The binder covers a patch of helices and loops on a CdiI immunity protein domain-containing protein from Caproicibacter. Aromatic and aliphatic side chains line this surface, alongside serines, an aspartate and basic residues near both ends of the chain. The binder is a nanobody, and its three variable loops, CDR1, CDR2 and CDR3, all reach the patch. Every structure and outcome described here is computed, not measured.

Target sequence: MRTLSEKAYLSMFYVIDAYYSVHPTDSVGSLLSDLSPFIFKDSISADPAAYDDFCDCFAKTAKGREVDDVDVGYQAAKSFLQFYNDEFGFELENLIRDFSYEDYKKAYHSLK

Starting nanobody: QVQLVESGGGLVQAGASLRLSCAASGSGLDGKYAQLGWYRQAPGKQRELVAAILVLSDVTNYADSVKGRFTISRDRAKNMVYLQMNSLKPEDTAVYYCNFIDFSSDDGEESWGQGTQVTVSS

Residues are numbered sequentially along each chain, without an antibody numbering scheme. Each trial mutates the reference, meaning the best design so far, and is compared with it. Mutations are always in the binder.

## Trial 1: Three aromatic rings

In CDR2, Ser57 hydrogen-bonds to the target's Asp17, and Asn61 to its Ser33 and Ser36. In CDR3, Phe103 rests on the target's Phe13 and Pro37. What do S57F, N61H and F103W do together?

Predicted affinity decreases sharply, and no reliable pose emerges. Added bulk or lost hydrogen bonds could be responsible, but the three effects cannot be separated.

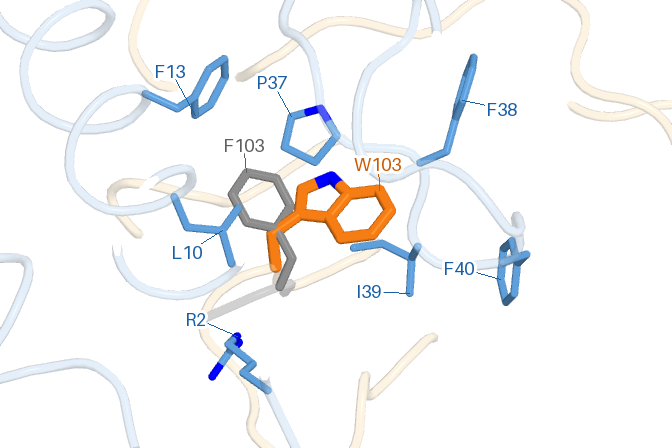
F103W laid onto the earlier pose near the target's Arg2, Phe13, Pro37 and Phe38, with the old side chain gray, the new one orange and target residues blue. Throughout, dashed lines are the polar contacts of just the one model drawn; the description keeps to bonds found in a majority of the models.

## Trial 2: Position 103

Besides its ring contacts, Phe103 makes a backbone hydrogen bond to the target's Arg2. How does F103N fare alone?

It gives a better predicted binder and becomes the reference. Asn103 keeps the backbone bond and both touches and hydrogen-bonds to the target's Tyr14. The binder's Tyr33 and Gln35 gain packing while CDR2 loses some, so a smaller side chain may let the loops settle differently.

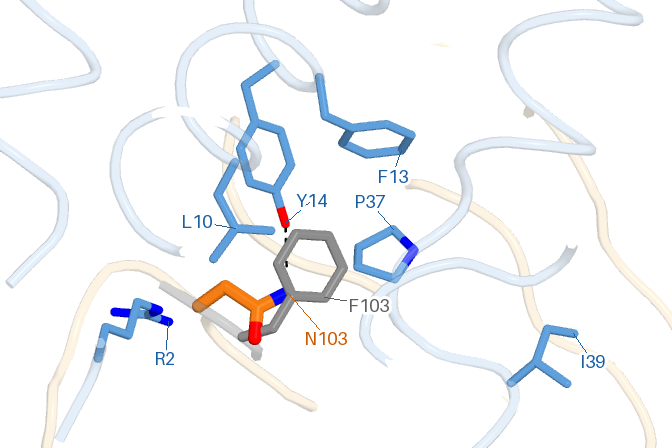
F103N among the target's Arg2, Phe13, Tyr14 and Pro37.

## Trial 3: Two light contacts

Lys32 in CDR1 grazes the target's Tyr14, and Ser104 in CDR3 brushes its last three residues. What follows from K32D and S104M?

The pair is expected to hurt. Met104 lies against the target's Ser110, but the binder's Tyr33 loses touch with that residue and Leu111. Asp32 also approaches the target's Asp17, which may bring repulsion.

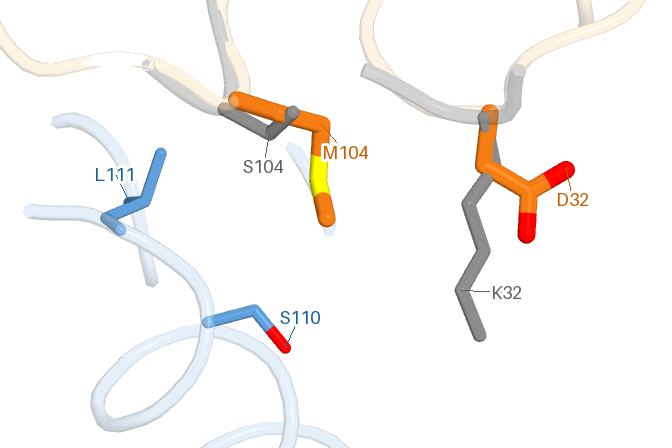
S104M and K32D, shown with the target's Ser110 and Leu111.

## Trial 4: CDR1

Tyr33 lies against the target's Tyr14, Ala107, Ser110 and Leu111, and Gln35 against its Phe38. How does the design respond to Y33E and Q35L?

It is far less likely to bind, by the model, and its placement is uncertain. A charged glutamate plausibly suits these largely nonpolar neighbors badly, though the leucine may contribute.

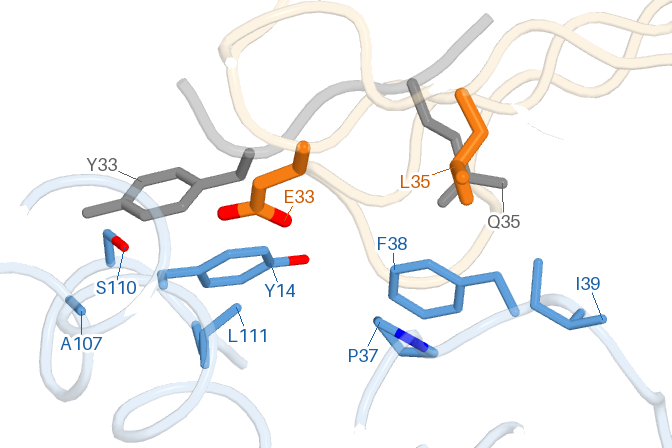
Y33E and Q35L near the target's Tyr14, Phe38 and Leu111.

## Trial 5: A charge in CDR3

Ser105 only skims the target's Arg2. What does S105D change?

Predicted affinity stays about level, and the reference stands. Residue 105 now hydrogen-bonds to Arg2 through its backbone, but no salt bridge appears, which may explain why the charge adds little.

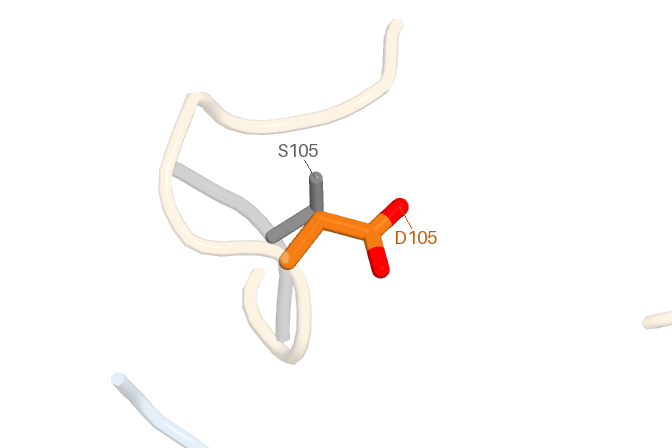
S105D, with no target residue close enough to draw.

## Trial 6: CDR2 and CDR3

Ser57 hydrogen-bonds to the target's Asp17, Asn103 bonds to its Tyr14 and Arg2, and Ser105 grazes Arg2. What comes of S57K, N103I and S105N?

The result is a much poorer predicted binder with no dependable pose. Lysine could in principle pair with Asp17, but may be too long for the serine's place. No single mutation can be blamed.

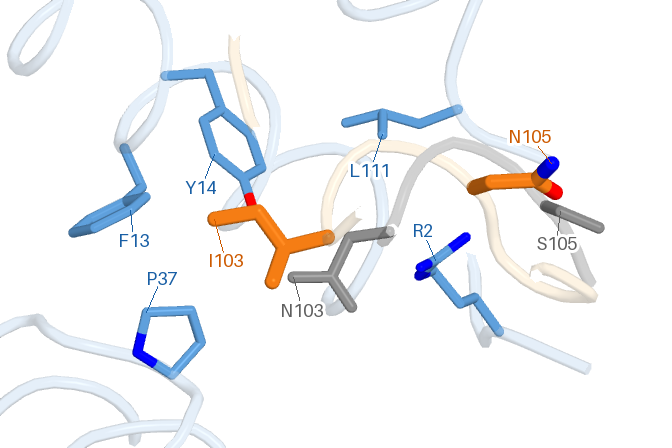
N103I and S105N laid onto the earlier pose near the target's Arg2, Phe13 and Tyr14.

## Trial 7: Two amides

Gln35 touches the target's Phe38, while Asn61 bonds to the backbone of its Ser33 and contacts Phe38 and Ile39. Where do Q35L and N61T lead?

Predicted affinity decreases. Thr61 keeps the backbone bond and adds one to the target's Ser36, but leaves Ile39. The binder's Leu35 meets Pro37 instead of Phe38, and its Leu54 loses Phe38 too. Looser packing around that ring may be the cost.

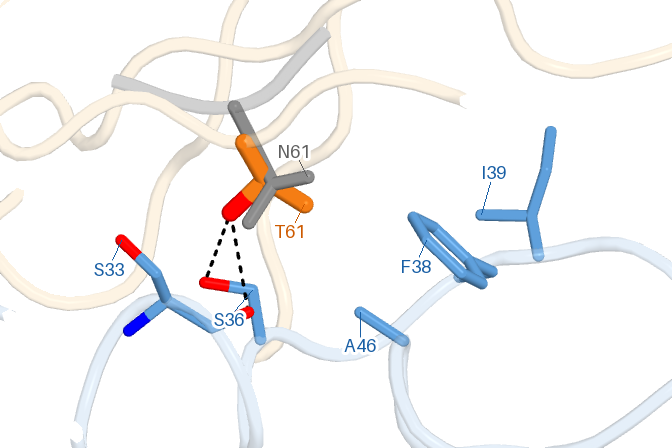
N61T beside the target's Ser33, Ser36, Phe38 and Ile39.

## Trial 8: Branched side chains

Tyr33 packs against the target's Tyr14 and bonds to it through the backbone, and Leu56 in CDR2 touches its Ala18. What is the effect of Y33I and L56V?

They are expected to hurt. Ile33 reaches the target's Leu10 and Phe13, and Val56 adds Tyr14 and Asp17, but the pose moves. The binder loses hydrogen bonds from Asn61 to Ser33 and from Asn103 to Tyr14, which may outweigh the new packing.

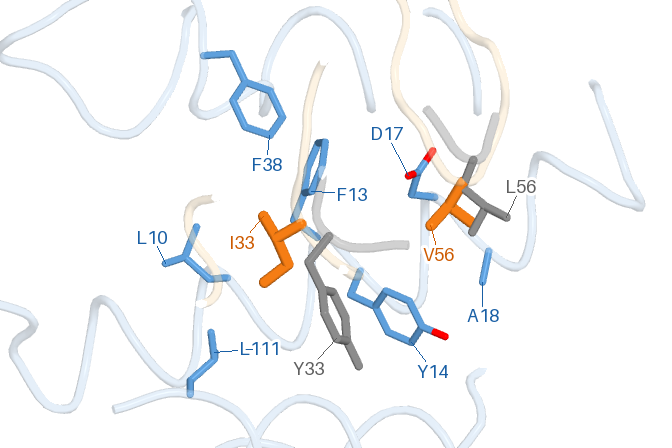
Y33I and L56V with the target's Leu10, Phe13, Tyr14, Asp17 and Ala18.

## Trial 9: Positions 33 and 103

Tyr33 and Asn103 both contact the target's Tyr14. How do the modest substitutions Y33F and N103T turn out?

This variant is less likely to bind, by the model. Thr103 keeps both hydrogen bonds and touches the target's Phe38, but Phe33 loses Ser110 and the backbone bond to Tyr14. The binder's Gln35 and Leu54 also leave Phe38, perhaps outweighing the contacts CDR2 regains elsewhere.

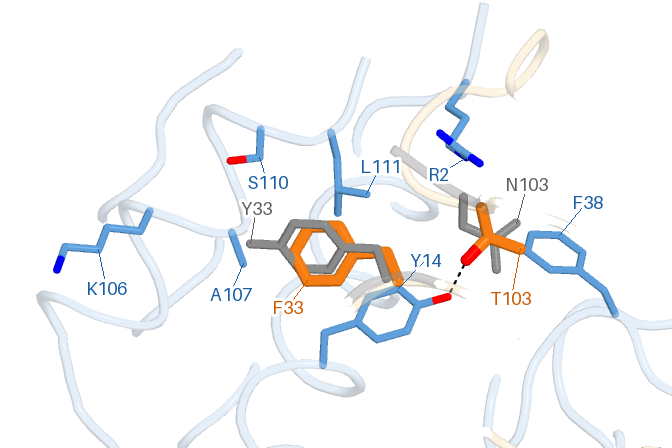
Y33F and N103T with the target's Arg2, Tyr14, Phe38 and Leu111.

## Trial 10: Along CDR3

Asn103 bonds to the target's Tyr14 and Arg2, Ser105 grazes Arg2, and Gly108 has no steady partner. What happens with N103V, S105D and G108I?

Predicted affinity increases, and all three are carried forward. In a shifted pose, Val103 trades Tyr14 for the target's Phe38, and both it and Asp105 make backbone bonds to Arg2. The binder's Lys32 and Leu56 now meet Tyr14, while Ile108 has no lasting contact. Nonpolar packing on Phe38 may matter, but credit belongs to the set.

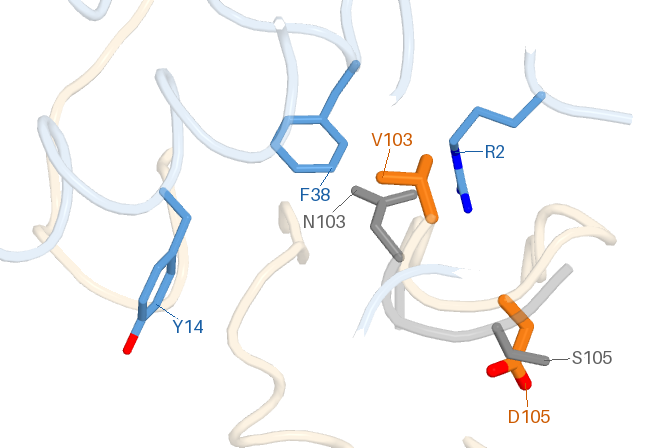
N103V and S105D with the target's Arg2, Tyr14 and Phe38.

## Trial 11: A glycine in CDR1

Gly31 makes no steady contact with the target. What does G31S do?

The design is about as likely to bind as before, by the model, so the mutation is dropped. Ser31 finds no partner either, which fits the result, although the binder's Asp106 gains contact with the target's Arg2.

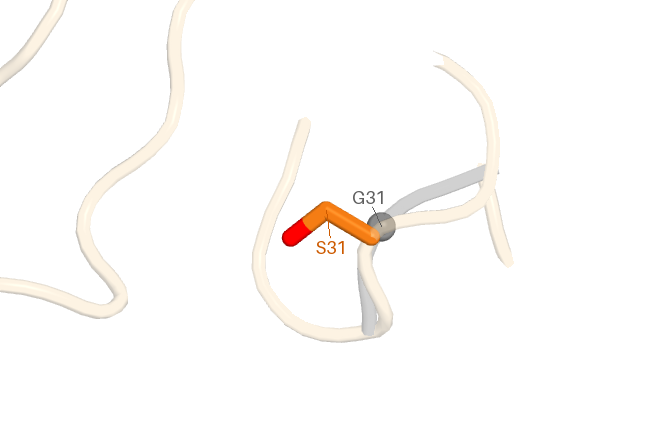
G31S, with no target residue near enough to show.

## Trial 12: Beside the target's Phe38

Ala34 in CDR1 brushes this ring, and Ile101 in CDR3 rests against it. How do A34I and I101V fare?

Predicted affinity decreases steeply. Both new residues touch the ring much as the old ones did, so the contacts do not explain the drop.

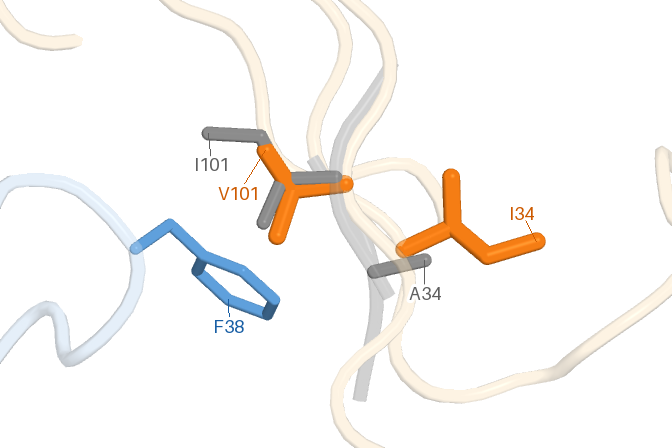
I101V and A34I beside the target's Phe38.

## Trial 13: Longer side chains

Val103 touches the target's Phe38, and Asp106 forms a salt bridge with its Arg2. What results when V103L and D106E each add a carbon?

The design is more likely to bind, by the model, and becomes the reference. Leu103 keeps its backbone bond and spans the target's Pro37 and Phe38. Glu106 gives up the salt bridge, but bonds to the backbone of Arg2 and lies against Met1, Arg2 and Lys112. Extra reach may help at either position.

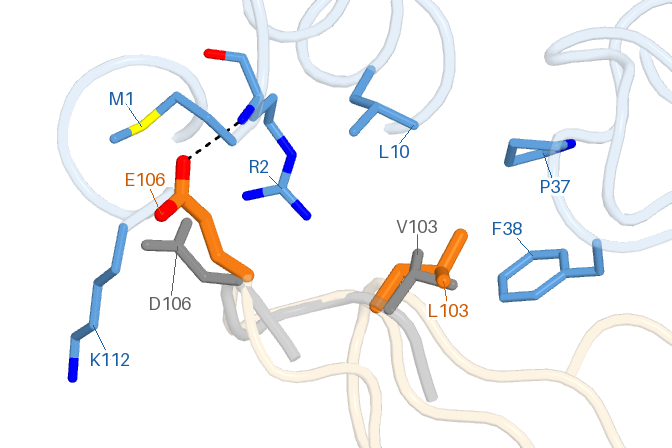
V103L and D106E with the target's Met1, Arg2, Pro37, Phe38 and Lys112.

## Trial 14: Positions 56, 57 and 104

Leu56 covers the target's Tyr14, Asp17 and Ala18, Ser57 bonds to Asp17, and Ser104 grazes both ends of the target chain. What do L56Y, S57T and S104I bring?

They are expected to hurt badly, and the model settles on no trustworthy pose. All three add bulk, so crowding is one possible cause.

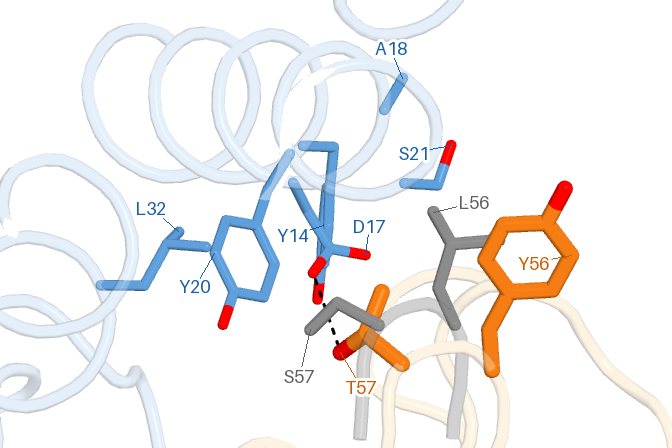
L56Y and S57T near the target's Tyr14, Asp17, Ala18 and Tyr20.

## Trial 15: Two small residues

Ala52 in CDR2 skims the target's Ile39, and Ser104 lightly touches its Arg2 and final residues. What happens with A52L and S104F?

The variant is a far poorer predicted binder and cannot be placed reliably. Light contact need not mean spare room, and either side chain may be too large.

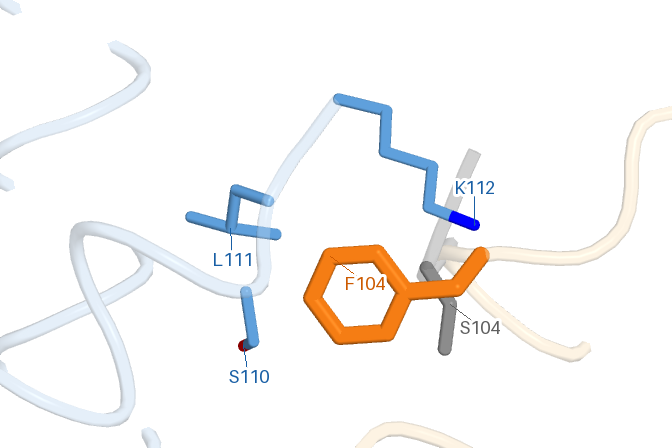
S104F laid onto the earlier pose beside the target's Ser110, Leu111 and Lys112.

## Trial 16: All three loops

Ala34 grazes the target's Phe38, Leu56 lies on its Tyr14, Asp17 and Ala18, and Glu106 meets both chain ends. How do A34L, L56K and E106W perform?

Predicted affinity decreases greatly. Leu34 reaches the target's Phe13 and Lys56 keeps the same neighbors, but Trp106 retains only Lys112. The binder's Tyr33 loses Leu10 and Leu111, and its Gln35 loses Phe38. Disturbed CDR1 packing and the lost bond to Arg2 may both contribute.

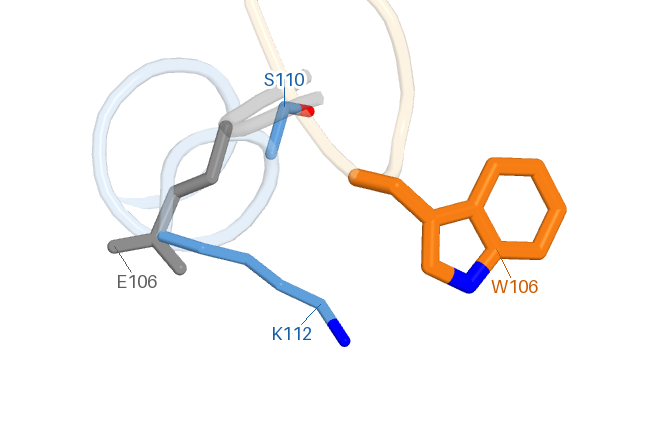
E106W with the target's Ser110 and Lys112, the old binder laid onto the new pose.

## Trial 17: Positions 33 and 57

Tyr33 sits against the target's Leu10, Tyr14 and Leu111, while Ser57 bonds to its Asp17 and touches Tyr20. What follows from Y33W and S57A?

The design is much less likely to bind, by the model, with no convincing pose. Alanine cannot make the serine's side-chain hydrogen bond, and tryptophan may overfill its site. Either could suffice.

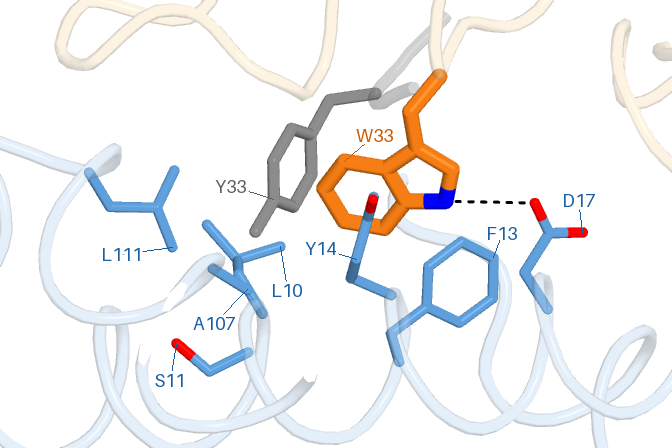
Y33W among the target's Leu10, Phe13, Tyr14 and Leu111.

## Trial 18: Smaller residues in CDR1

Tyr33 still touches the target's Leu10, Tyr14 and Leu111, and Gln35 its Phe38. Where do Y33L and Q35A take the design?

They are expected to help, and both enter the reference. Leu33 gives up Leu111 but contacts the target's Leu10, Phe13, Tyr14 and Phe38, and Ala35 keeps Phe38. The binder's Glu106 loses its packing against Arg2. The smaller pair may fit this hydrophobic cluster more closely, though neither is tested alone.

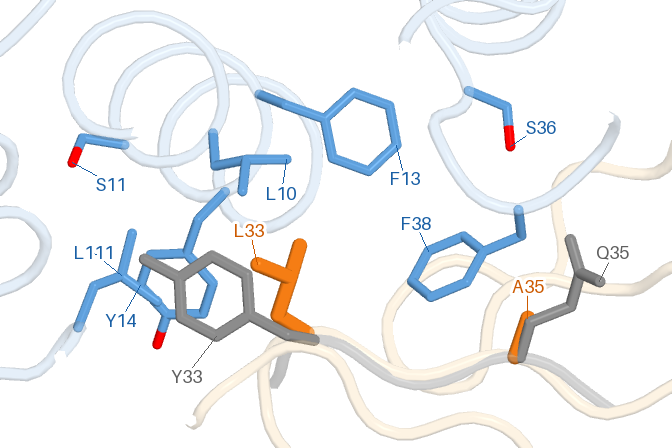
Y33L and Q35A with the target's Leu10, Phe13, Tyr14 and Phe38.

## Trial 19: Around the target's Asp17

Leu56 packs against this aspartate, Ser57 hydrogen-bonds to it, and Ser104 brushes the target's chain ends. What do L56S, S57D and S104V do?

They yield a much poorer predicted binder. Ser56 bonds to Asp17, and Val104 makes a backbone bond with the target's Lys112. However, the leucine's packing is gone and Asp57 puts a negative charge beside Asp17, a likely source of repulsion.

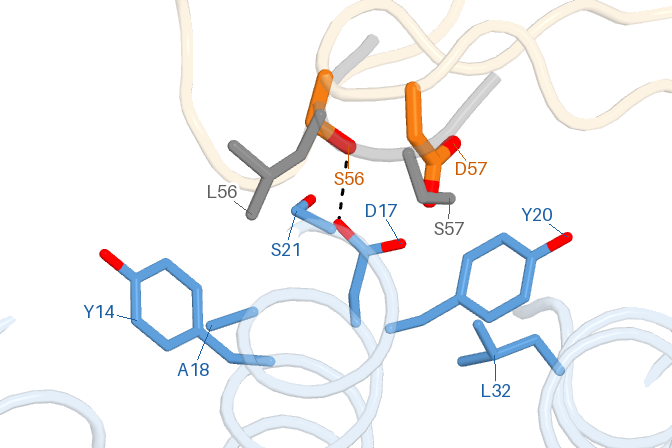
S57D and L56S near the target's Tyr14, Asp17, Ala18 and Tyr20.

## What this target wants

The best design comes from trial 18 and carries Y33L, Q35A, F103L, S105D, D106E and G108I. It is a far better predicted binder than the start, with a confidently modelled interface.

Final nanobody: QVQLVESGGGLVQAGASLRLSCAASGSGLDGKLAALGWYRQAPGKQRELVAAILVLSDVTNYADSVKGRFTISRDRAKNMVYLQMNSLKPEDTAVYYCNFIDLSDEDIEESWGQGTQVTVSS

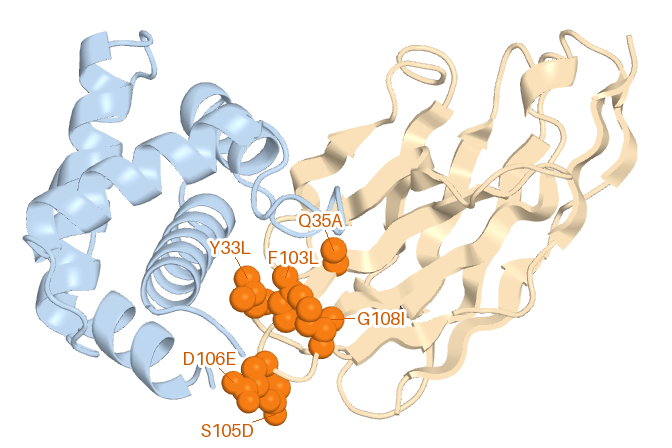
The final complex, with the target pale blue, the binder pale orange and side chains that differ from the start as orange spheres.

The predictions favor moderate nonpolar side chains around the target's Leu10, Phe13, Tyr14, Pro37 and Phe38. The binder supplies leucines at 33, 54 and 103, Ala35 and Ile101, all of which touch Phe38.

In CDR2, they favor keeping Leu56 against the target's Tyr14, Asp17 and Ala18, and Val59 against its Tyr20, Leu32 and Ser33. Ser57 provides a small, neutral hydrogen-bond donor for Asp17, and Asn61 bonds to Ser33. Every variant that replaces Ser57 fares far worse in the predictions, though always alongside other mutations.

In CDR3, the favored design holds the target's Arg2 through backbone bonds from positions 103 and 105, with Glu106 against Lys112 and no salt bridge needed.

The predictions argue against a negative charge beside the target's Asp17, a charged or very large residue at binder position 33, and extra bulk at 34, 52 or 104. These warnings come from combined mutations, so each remains an inference.